# Editing a nanobody against UPF0102 protein NCTC11190_00252

The starting design is a 126-residue nanobody that lies across a helical face of its target, UPF0102 protein NCTC11190_00252 from Rikenellaceae. All structures and changes in binding here are computed, not measured.

Target: MTGRIDIGMQGEELAAAYLSAWGWSIAARRWRDGTPHGLKTDIDIVALSPDGVYHFVEVKTRTAAPGPDRRPEAAVTPAKAQRMIRAAERYMAAGKLDGEIAIDLIAVVLDGGSETPVIRYYADVAR

Starting design: EVQLVESGGGVVQPGGSLRLSCAASGFTLGDYVMYWYRQAAGIERELIASINFNGNTYYVDSVKGRFTISRDNSENTMYLQMNSLRAEDTGLYYCAKDRQGPPGSPPPEYILSLVWGQGTLVTVSS

Backbone model:
Amino acid sequence: MTGRIDIGMQGEELAAAYLSAWGWSIAARRWRDGTPHGLKTDIDIVALSPDGVYHFVEVKTRTAAPGPDRRPEAAVTPAKAQRMIRAAERYMAAGKLDGEIAIDLIAVVLDGGSETPVIRYYADVAR
Amino acid sequence: EVQLVESGGGVVQPGGSLRLSCAASGFTLGDYVMYWYRQAAGIERELIASINFNGNTYYVDSVKGRFTISRDNSENTMYLQMNSLRAEDTGLYYCAKDRQGPPGSPPPEYILSLVWGQGTLVTVSS
């Protein structure tokens, strides 16, 4: 009965595979702060670049279909960025980690057939 | 001219195993990021595994622990070993090559473009 693939999950897995292809380590996916009074914040991907920076990545996925252009970088609003920063700080504290952090966006457009998926990476979108 | 030819598909009972092959020509397979995708009827193609030029692998959760991607650079061939097959693994399996070489680090904008093979059919049925 159910066999339809969640396109958001598919996009997140493609984004993680893409970062892994660049040699980054995928430290976590769909991370949530589990404390009773912690933030109700999801981080789609936590990745570590080879230069030691922790990247907290929002993934936005859509299918290739006719429709209005969207500005993918606008998906990380100032309010969303602040929530992601707070979640990133909690991730670092929970792991007793030191280092730089970055808040990034990956936009994924899934091919609704045999065409090639498209990935765009937008670094440091919370600046 | 880049070509990717998948083989090894077939009919297998649940719990069975299959090994798929992706023979590459027109490029050196080990210099690129390579992918396996599958497509069930009426569903979009989905990523299942990748292997990069250093041999680093990634697996989606639904296949992790059951499928193994590998390559043999002397044969210019990539493989997908599929164990513990389930009915939901039924579909057309494609190998794919990144049209561009992988960047040294993520750029501000990068368009991932894949070159596809023709696919090989896997049917898991009792």
């Amino acid at each position: 009965m159910t066999g339809r693939i969640d396109i958001g999950m598919q996009g997140e897995e493609l984004a993680a595979a893409y970062l892994s292809a660049w040699g980054w380590s995928i430290a976590a996916r769909r991370w949530r702060d589990g404390t009773p009074h912690g933030l109700k914040t999801d981080i789609d991907i936590v990745a570590l670049s080879p230069d030691g920076v922790y990247h907290f990545v929002e993934v936005k996925t859509r299918t290739a279909a006719p429709g209005p252009d969207r500005r993918p970088e606008a998906a990380v609003t100032p309010a969303k960025a602040q929530r992601m920063i707070r979640a990133a700080e909690r991730y670092m504290a929970a792991g007793k980690l030191d280092g730089e952090i970055a808040i990034d966006l990956i936009a994924v457009v899934l091919d609704g057939g045999s065409e090639t998926p498209v990935i765009r990476y937008y670094a440091d979108v919370a600046r | 001219e880049v070509q990717l030819v998948e083989s090894g598909g077939g009919v297998v009972q649940p719990g069975g195993s299959l090994r798929l092959s992706c023979a590459a020509s027109g490029f050196t397979l080990g210099d690129y990021v390579m992918y396996w995708y599958r497509q069930a009827a009426g569903i979009e193609r989905e990523l299942i595994a990748s292997i990069n030029f250093n041999g680093n692998t990634y697996y989606v959760d639904s296949v992790k622990g059951r499928f193994t991607i590998s390559r043999d650079n002397s044969e210019n061939t990539m493989y997908l070993q599929m164990n513990s097959l389930r009915a939901e693994d039924t579909g057309l399996y494609y190998c794919a090559k990144d049209r561009q070489g992988p960047p040294g680090s993520p750029p501000p904008e990068y368009i991932l473009s894949l070159v596809w093979g023709q696919g090989t059919l896997v049917t898991v049925s009792s």

Numbering is sequential along each chain, not by an antibody scheme. In the binder's framework, I43 and E46 rest on target I5, L47 meets target L14, and D61 forms a salt bridge with target R29. In CDR2, Y58 covers target E13, A16 and A17 and hydrogen-bonds to R29. In CDR3, P103, P106, P107 and Y110 gather around target W22.

Each step edits the baseline, the best design so far. Edited residues always belong to the binder.

## Y110->F

How does Y110->F rate as a change to binding? Harmful, the prediction says. Y110 lies against target Y18 and W22. Phenylalanine keeps the ring, yet the variant cannot be placed reliably, which suggests that the hydroxyl matters too.

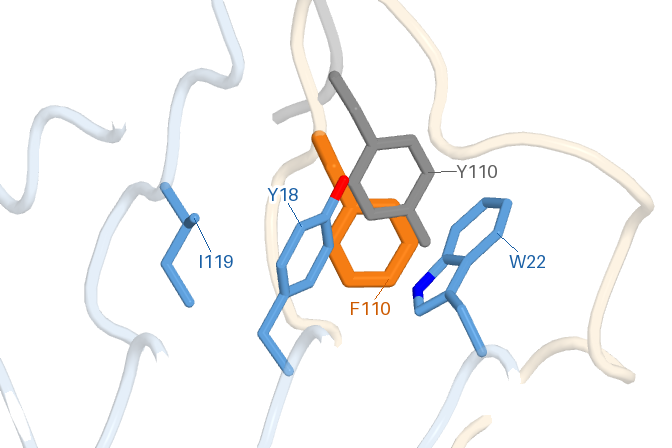
Y110->F, with the old side chain gray, the new one orange, and target Y18, W22 and I119 blue. These views use one predicted model apiece and draw its polar contacts as dashes; the discussion ignores those that don't recur across predictions.

## S50->D

How does S50->D compare with the baseline? It is predicted to fall far short. S50, in CDR2, only grazes target A17, and the variant has no dependable pose. A charge so near a nonpolar patch may lose its water without finding a partner.

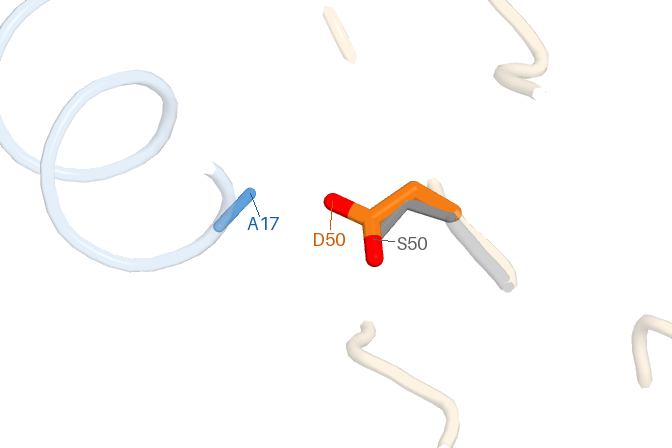
S50->D beside target A17, with the variant laid onto the earlier design's pose.

## S113->I

Could S113->I cost the binder some grip? No, the predicted grip tightens, and the edit joins the baseline. S113, in CDR3, brushes target T116, while isoleucine makes no lasting target contact.

The gains appear elsewhere: binder E44 meets target G113, binder R45 makes a backbone hydrogen bond to target S114, and binder E109 forms a salt bridge with target R71. Isoleucine's branched side chain restricts the backbone, so it may help by shaping the loop.

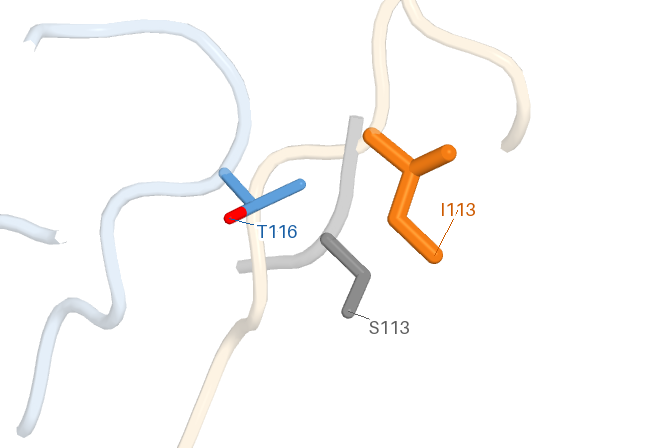
S113->I beside target T116.

## Y110->F with I113 in place

What does Y110->F do to binding on this baseline? The prediction is that it does great harm. Y110 still sits against target Y18 and W22, and now also shares a backbone hydrogen bond with target I119. Phenylalanine could in principle do both, so these contacts do not explain why the variant lacks a clear pose.

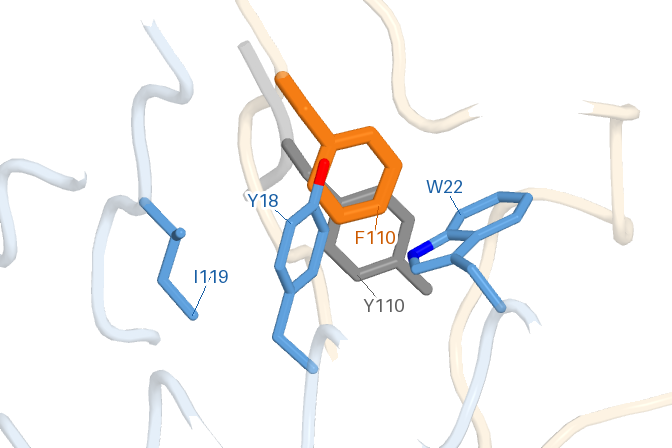
Y110->F with target Y18, W22 and I119.

## Y58->S

How does Y58->S measure up to the baseline? It is expected to underperform badly. Y58 hydrogen-bonds to target E13 and R29 while lying over E13, A16 and A17. Serine has a hydroxyl but probably lacks the reach and surface for these jobs, and the variant's placement is uncertain.

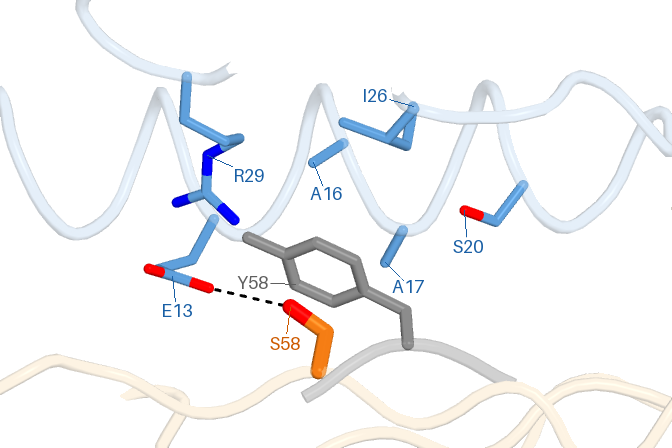
Y58->S with target E13, A16, A17, S20, I26 and R29.

## N56->Y

Might N56->Y weaken the binder's hold? Yes, the modelled hold loosens. N56, in CDR2, hydrogen-bonds to target S20 and to the backbone of S20 and W24. A small amide suits such close polar contacts, and a bulky ring probably cannot reproduce them. No trustworthy pose emerges with tyrosine.

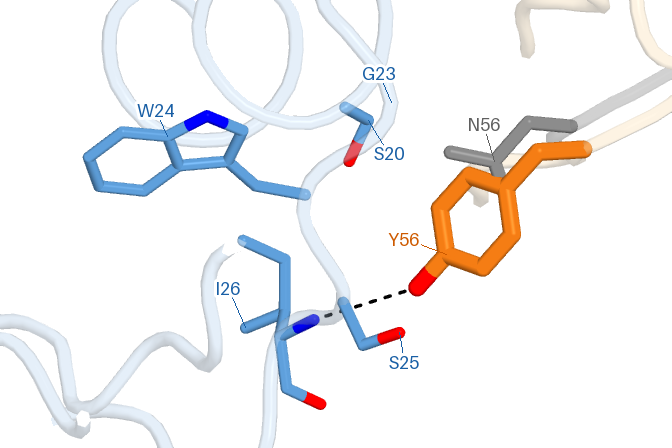
N56->Y with target S20, G23, W24, S25 and I26.

## Y58->Q

How should Y58->Q be rated? Very harmful to predicted binding, with no settled pose. Glutamine could offer hydrogen bonds to target E13 and R29, but its flexible chain is probably a poor substitute for a flat ring over target A16 and A17.

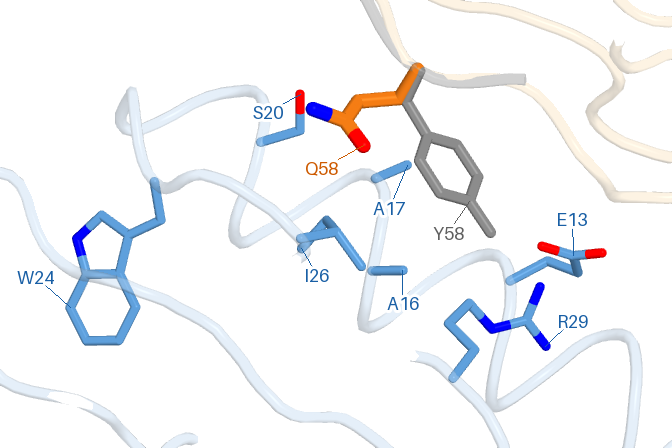
Y58->Q laid onto the earlier design's pose, with target E13, A16, A17, S20, W24, I26 and R29.

## Y58->M + P108->W + Y110->V

Where does Y58->M + P108->W + Y110->V stand against the baseline? Far below it in the prediction, and without a reliable pose. The edits remove one ring from target E13, A16 and A17 and another from target Y18 and W22. They also replace the rigid P108, whose backbone pairs with that of target Y121. The loss cannot be assigned to any one edit.

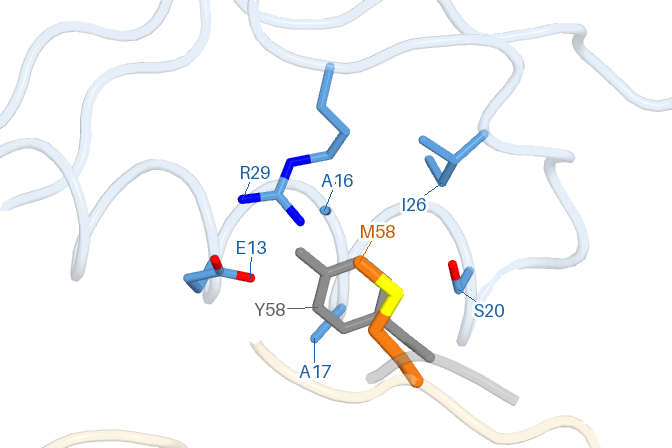
Y58->M with target E13, A16, A17, S20, I26 and R29.

## Y110->W

Could Y110->W loosen the grip? Yes, the computed grip loosens greatly, and the pose becomes uncertain. Tryptophan is aromatic too, but its larger ring may not fit against target Y18 and W22 while the backbone stays bonded to target I119.

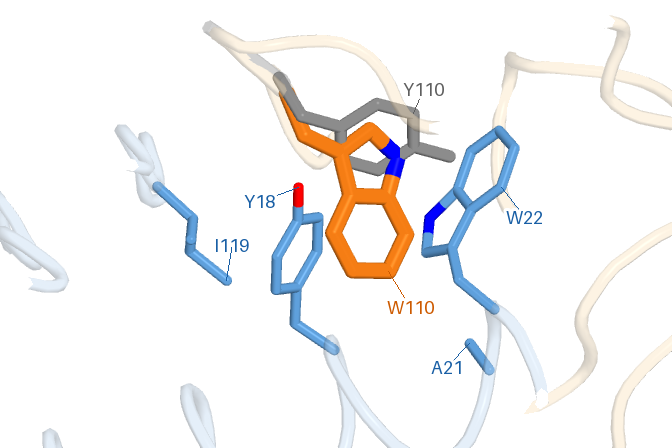
Y110->W with target Y18, A21, W22 and I119.

## S105->I + Y110->D + L114->V

What is the verdict on S105->I + Y110->D + L114->V? Harmful to modelled binding. S105 and L114 only skim target W22 and E115, respectively, whereas Y110 nestles against target Y18 and W22. Aspartate seems ill suited to that aromatic patch, but the edits come together and yield no clear pose, so the cause stays open.

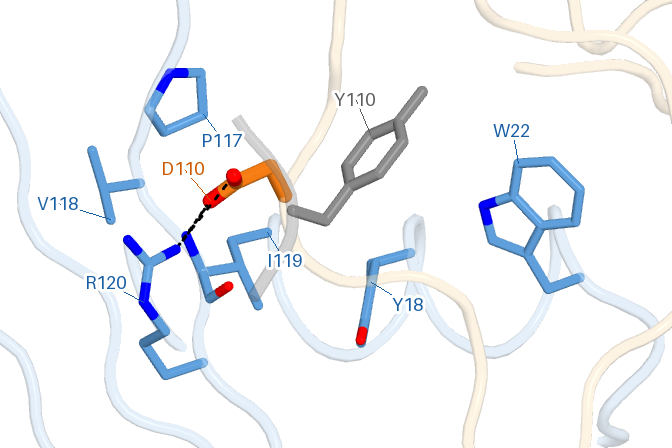
Y110->D with target Y18, W22, P117, V118, I119 and R120.

## Y58->N

How does Y58->N fare against the baseline? Much worse in the prediction, with no convincing placement. Like serine and glutamine, asparagine is polar but has no ring. Together these results suggest that the site needs both packing over target A16 and A17 and hydrogen bonds to target E13 and R29.

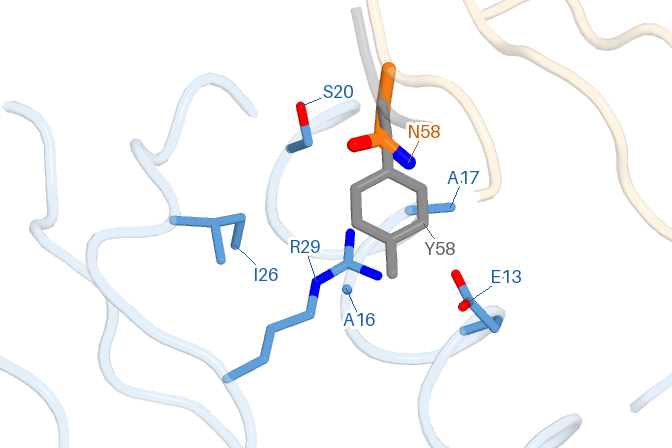
Y58->N with target E13, A16, A17, S20, I26 and R29.

## L112->I

Does L112->I cost any grip? Yes, the predicted grip slackens. Like leucine, isoleucine at this CDR3 position rests on target P117 and bonds to its backbone, and it adds contact with target I119.

Elsewhere, binder E44 leaves target G112, binder R45 loses its bond to target S114, and binder Y58 stops packing against target E13. Moving the side chain's branch nearer the backbone may shift how the binder sits.

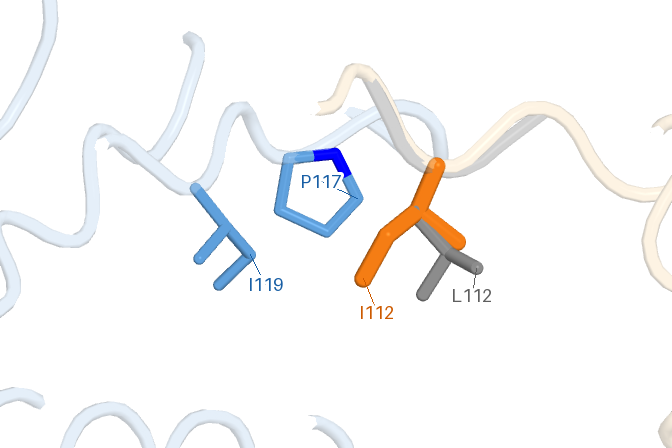
L112->I with target P117 and I119.

## F53->S

How does F53->S rate as a change to binding? Beneficial, the prediction says, and it is carried forward. F53, in CDR2, hardly reaches target A21, and serine has no steady contact there. Shedding a large, little-used hydrophobic group may help, but the contacts do not explain the gain.

The same contacts of binder E44, R45 and Y58 disappear as with L112->I, so their loss alone cannot account for that earlier setback.

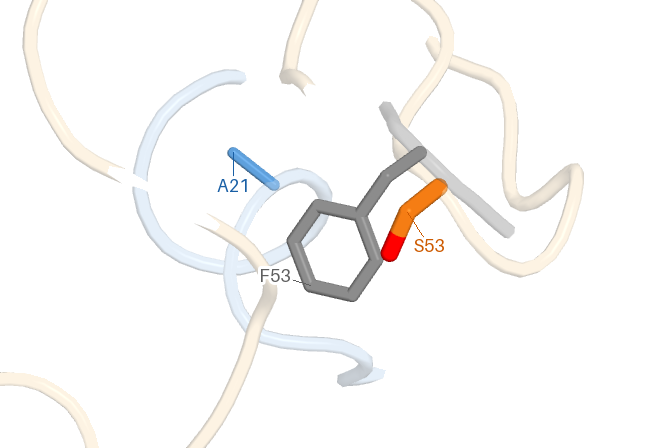
F53->S beside target A21.

## Y110->F with S53 and I113 in place

How does Y110->F compare with this baseline? It is predicted to underperform by a wide margin. Tyrosine holds its contacts with target Y18, W22 and I119, while phenylalanine again leaves the pose unresolved. The hydroxyl appears important in every background tried, although no target partner for it is evident.

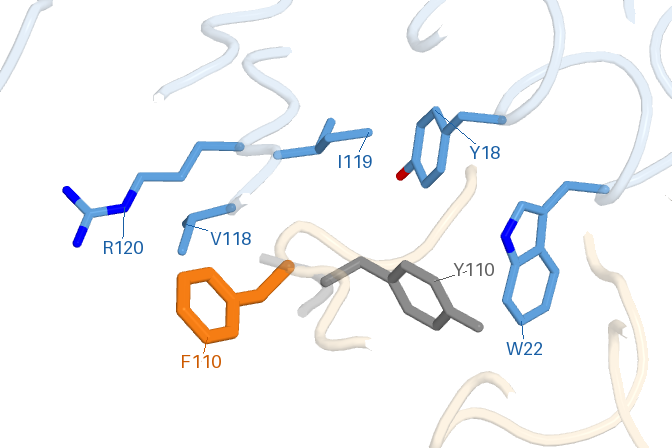
Y110->F with target Y18, W22, V118, I119 and R120.

## Y110->I

Might Y110->I cost the binder some of its hold? Yes, the expected hold weakens sharply, and no firm pose is found. A short, branched side chain probably cannot replace the ring against target Y18 and W22, so hydrophobicity alone seems insufficient.

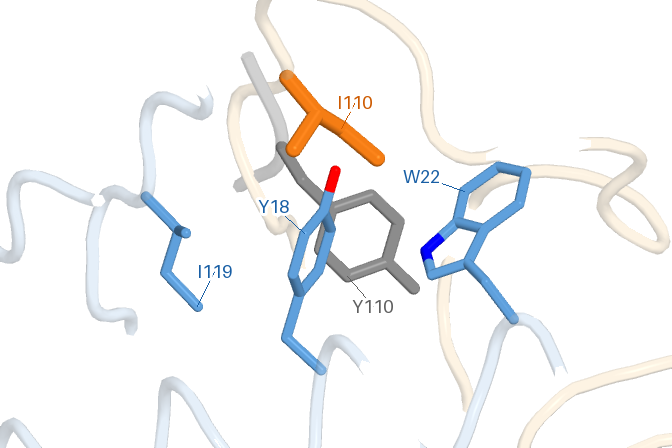
Y110->I with target Y18, W22 and I119.

## P102->L + P103->Y + I111->P

What is the verdict on P102->L + P103->Y + I111->P? Beneficial to modelled binding, and all three CDR3 edits are kept. Where P102 only grazes target W22, leucine settles against target A21 and W22. Position 103 does the reverse: proline lies against W22, but tyrosine merely brushes it.

I111 rests on target V118, whereas proline just skims P117 and V118. Binder P107 also loses its packing against target Y18. Leucine may cover the nonpolar patch better and P111 may stiffen the loop, but no variant separates these effects.

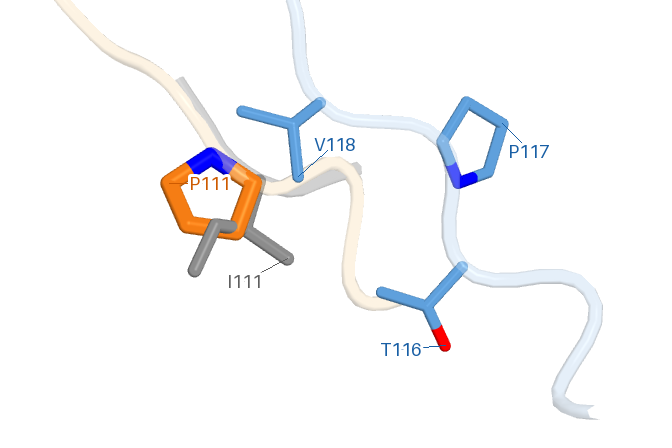
I111->P with target T116, P117 and V118.

## F53->S + P102->L + P103->Y + I111->P + S113->I

Which design comes out best? The one carrying these five edits, which is predicted to bind far better than the start. Its interface is modelled with moderate confidence.

Final design: EVQLVESGGGVVQPGGSLRLSCAASGFTLGDYVMYWYRQAAGIERELIASINSNGNTYYVDSVKGRFTISRDNSENTMYLQMNSLRAEDTGLYYCAKDRQGLYGSPPPEYPLILVWGQGTLVTVSS

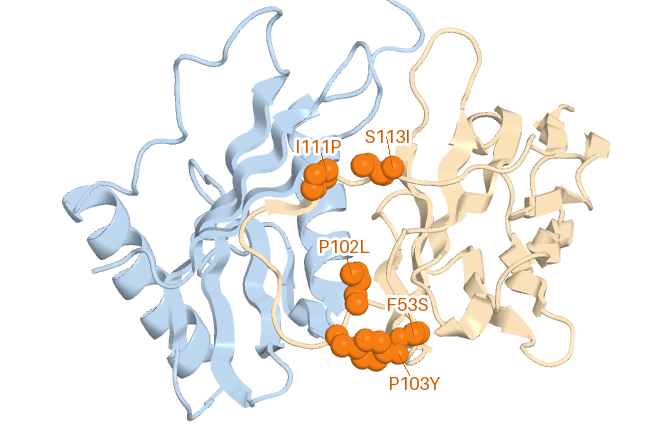
The whole final complex, with the target pale blue, the binder pale orange, and side chains that differ from the start as orange spheres.

What does this target want from a binder? Along its helix, the predictions favor tyrosine at binder position 58, covering target A16 and A17 and bonding to E13 and R29. They also favor a compact amide at 56, beside target S20 and W24. Binder L47 adds packing against target L14, and binder D61 pairs with target R29.

Around target Y18 and W22, they favor tyrosine specifically at binder 110, accompanied by nonpolar L102, P106 and P107. Along the target's strand, binder P108, Y110 and L112 pair backbone to backbone with target Y121, I119 and P117, while binder E109 forms a salt bridge with target R120. Serine at binder 53 and isoleucine at 113 are favored despite making no steady contact.

The predictions argue against replacing binder Y58 or Y110, putting aspartate at 50 or a bulky ring at 56, or exchanging L112 even for its isomer isoleucine.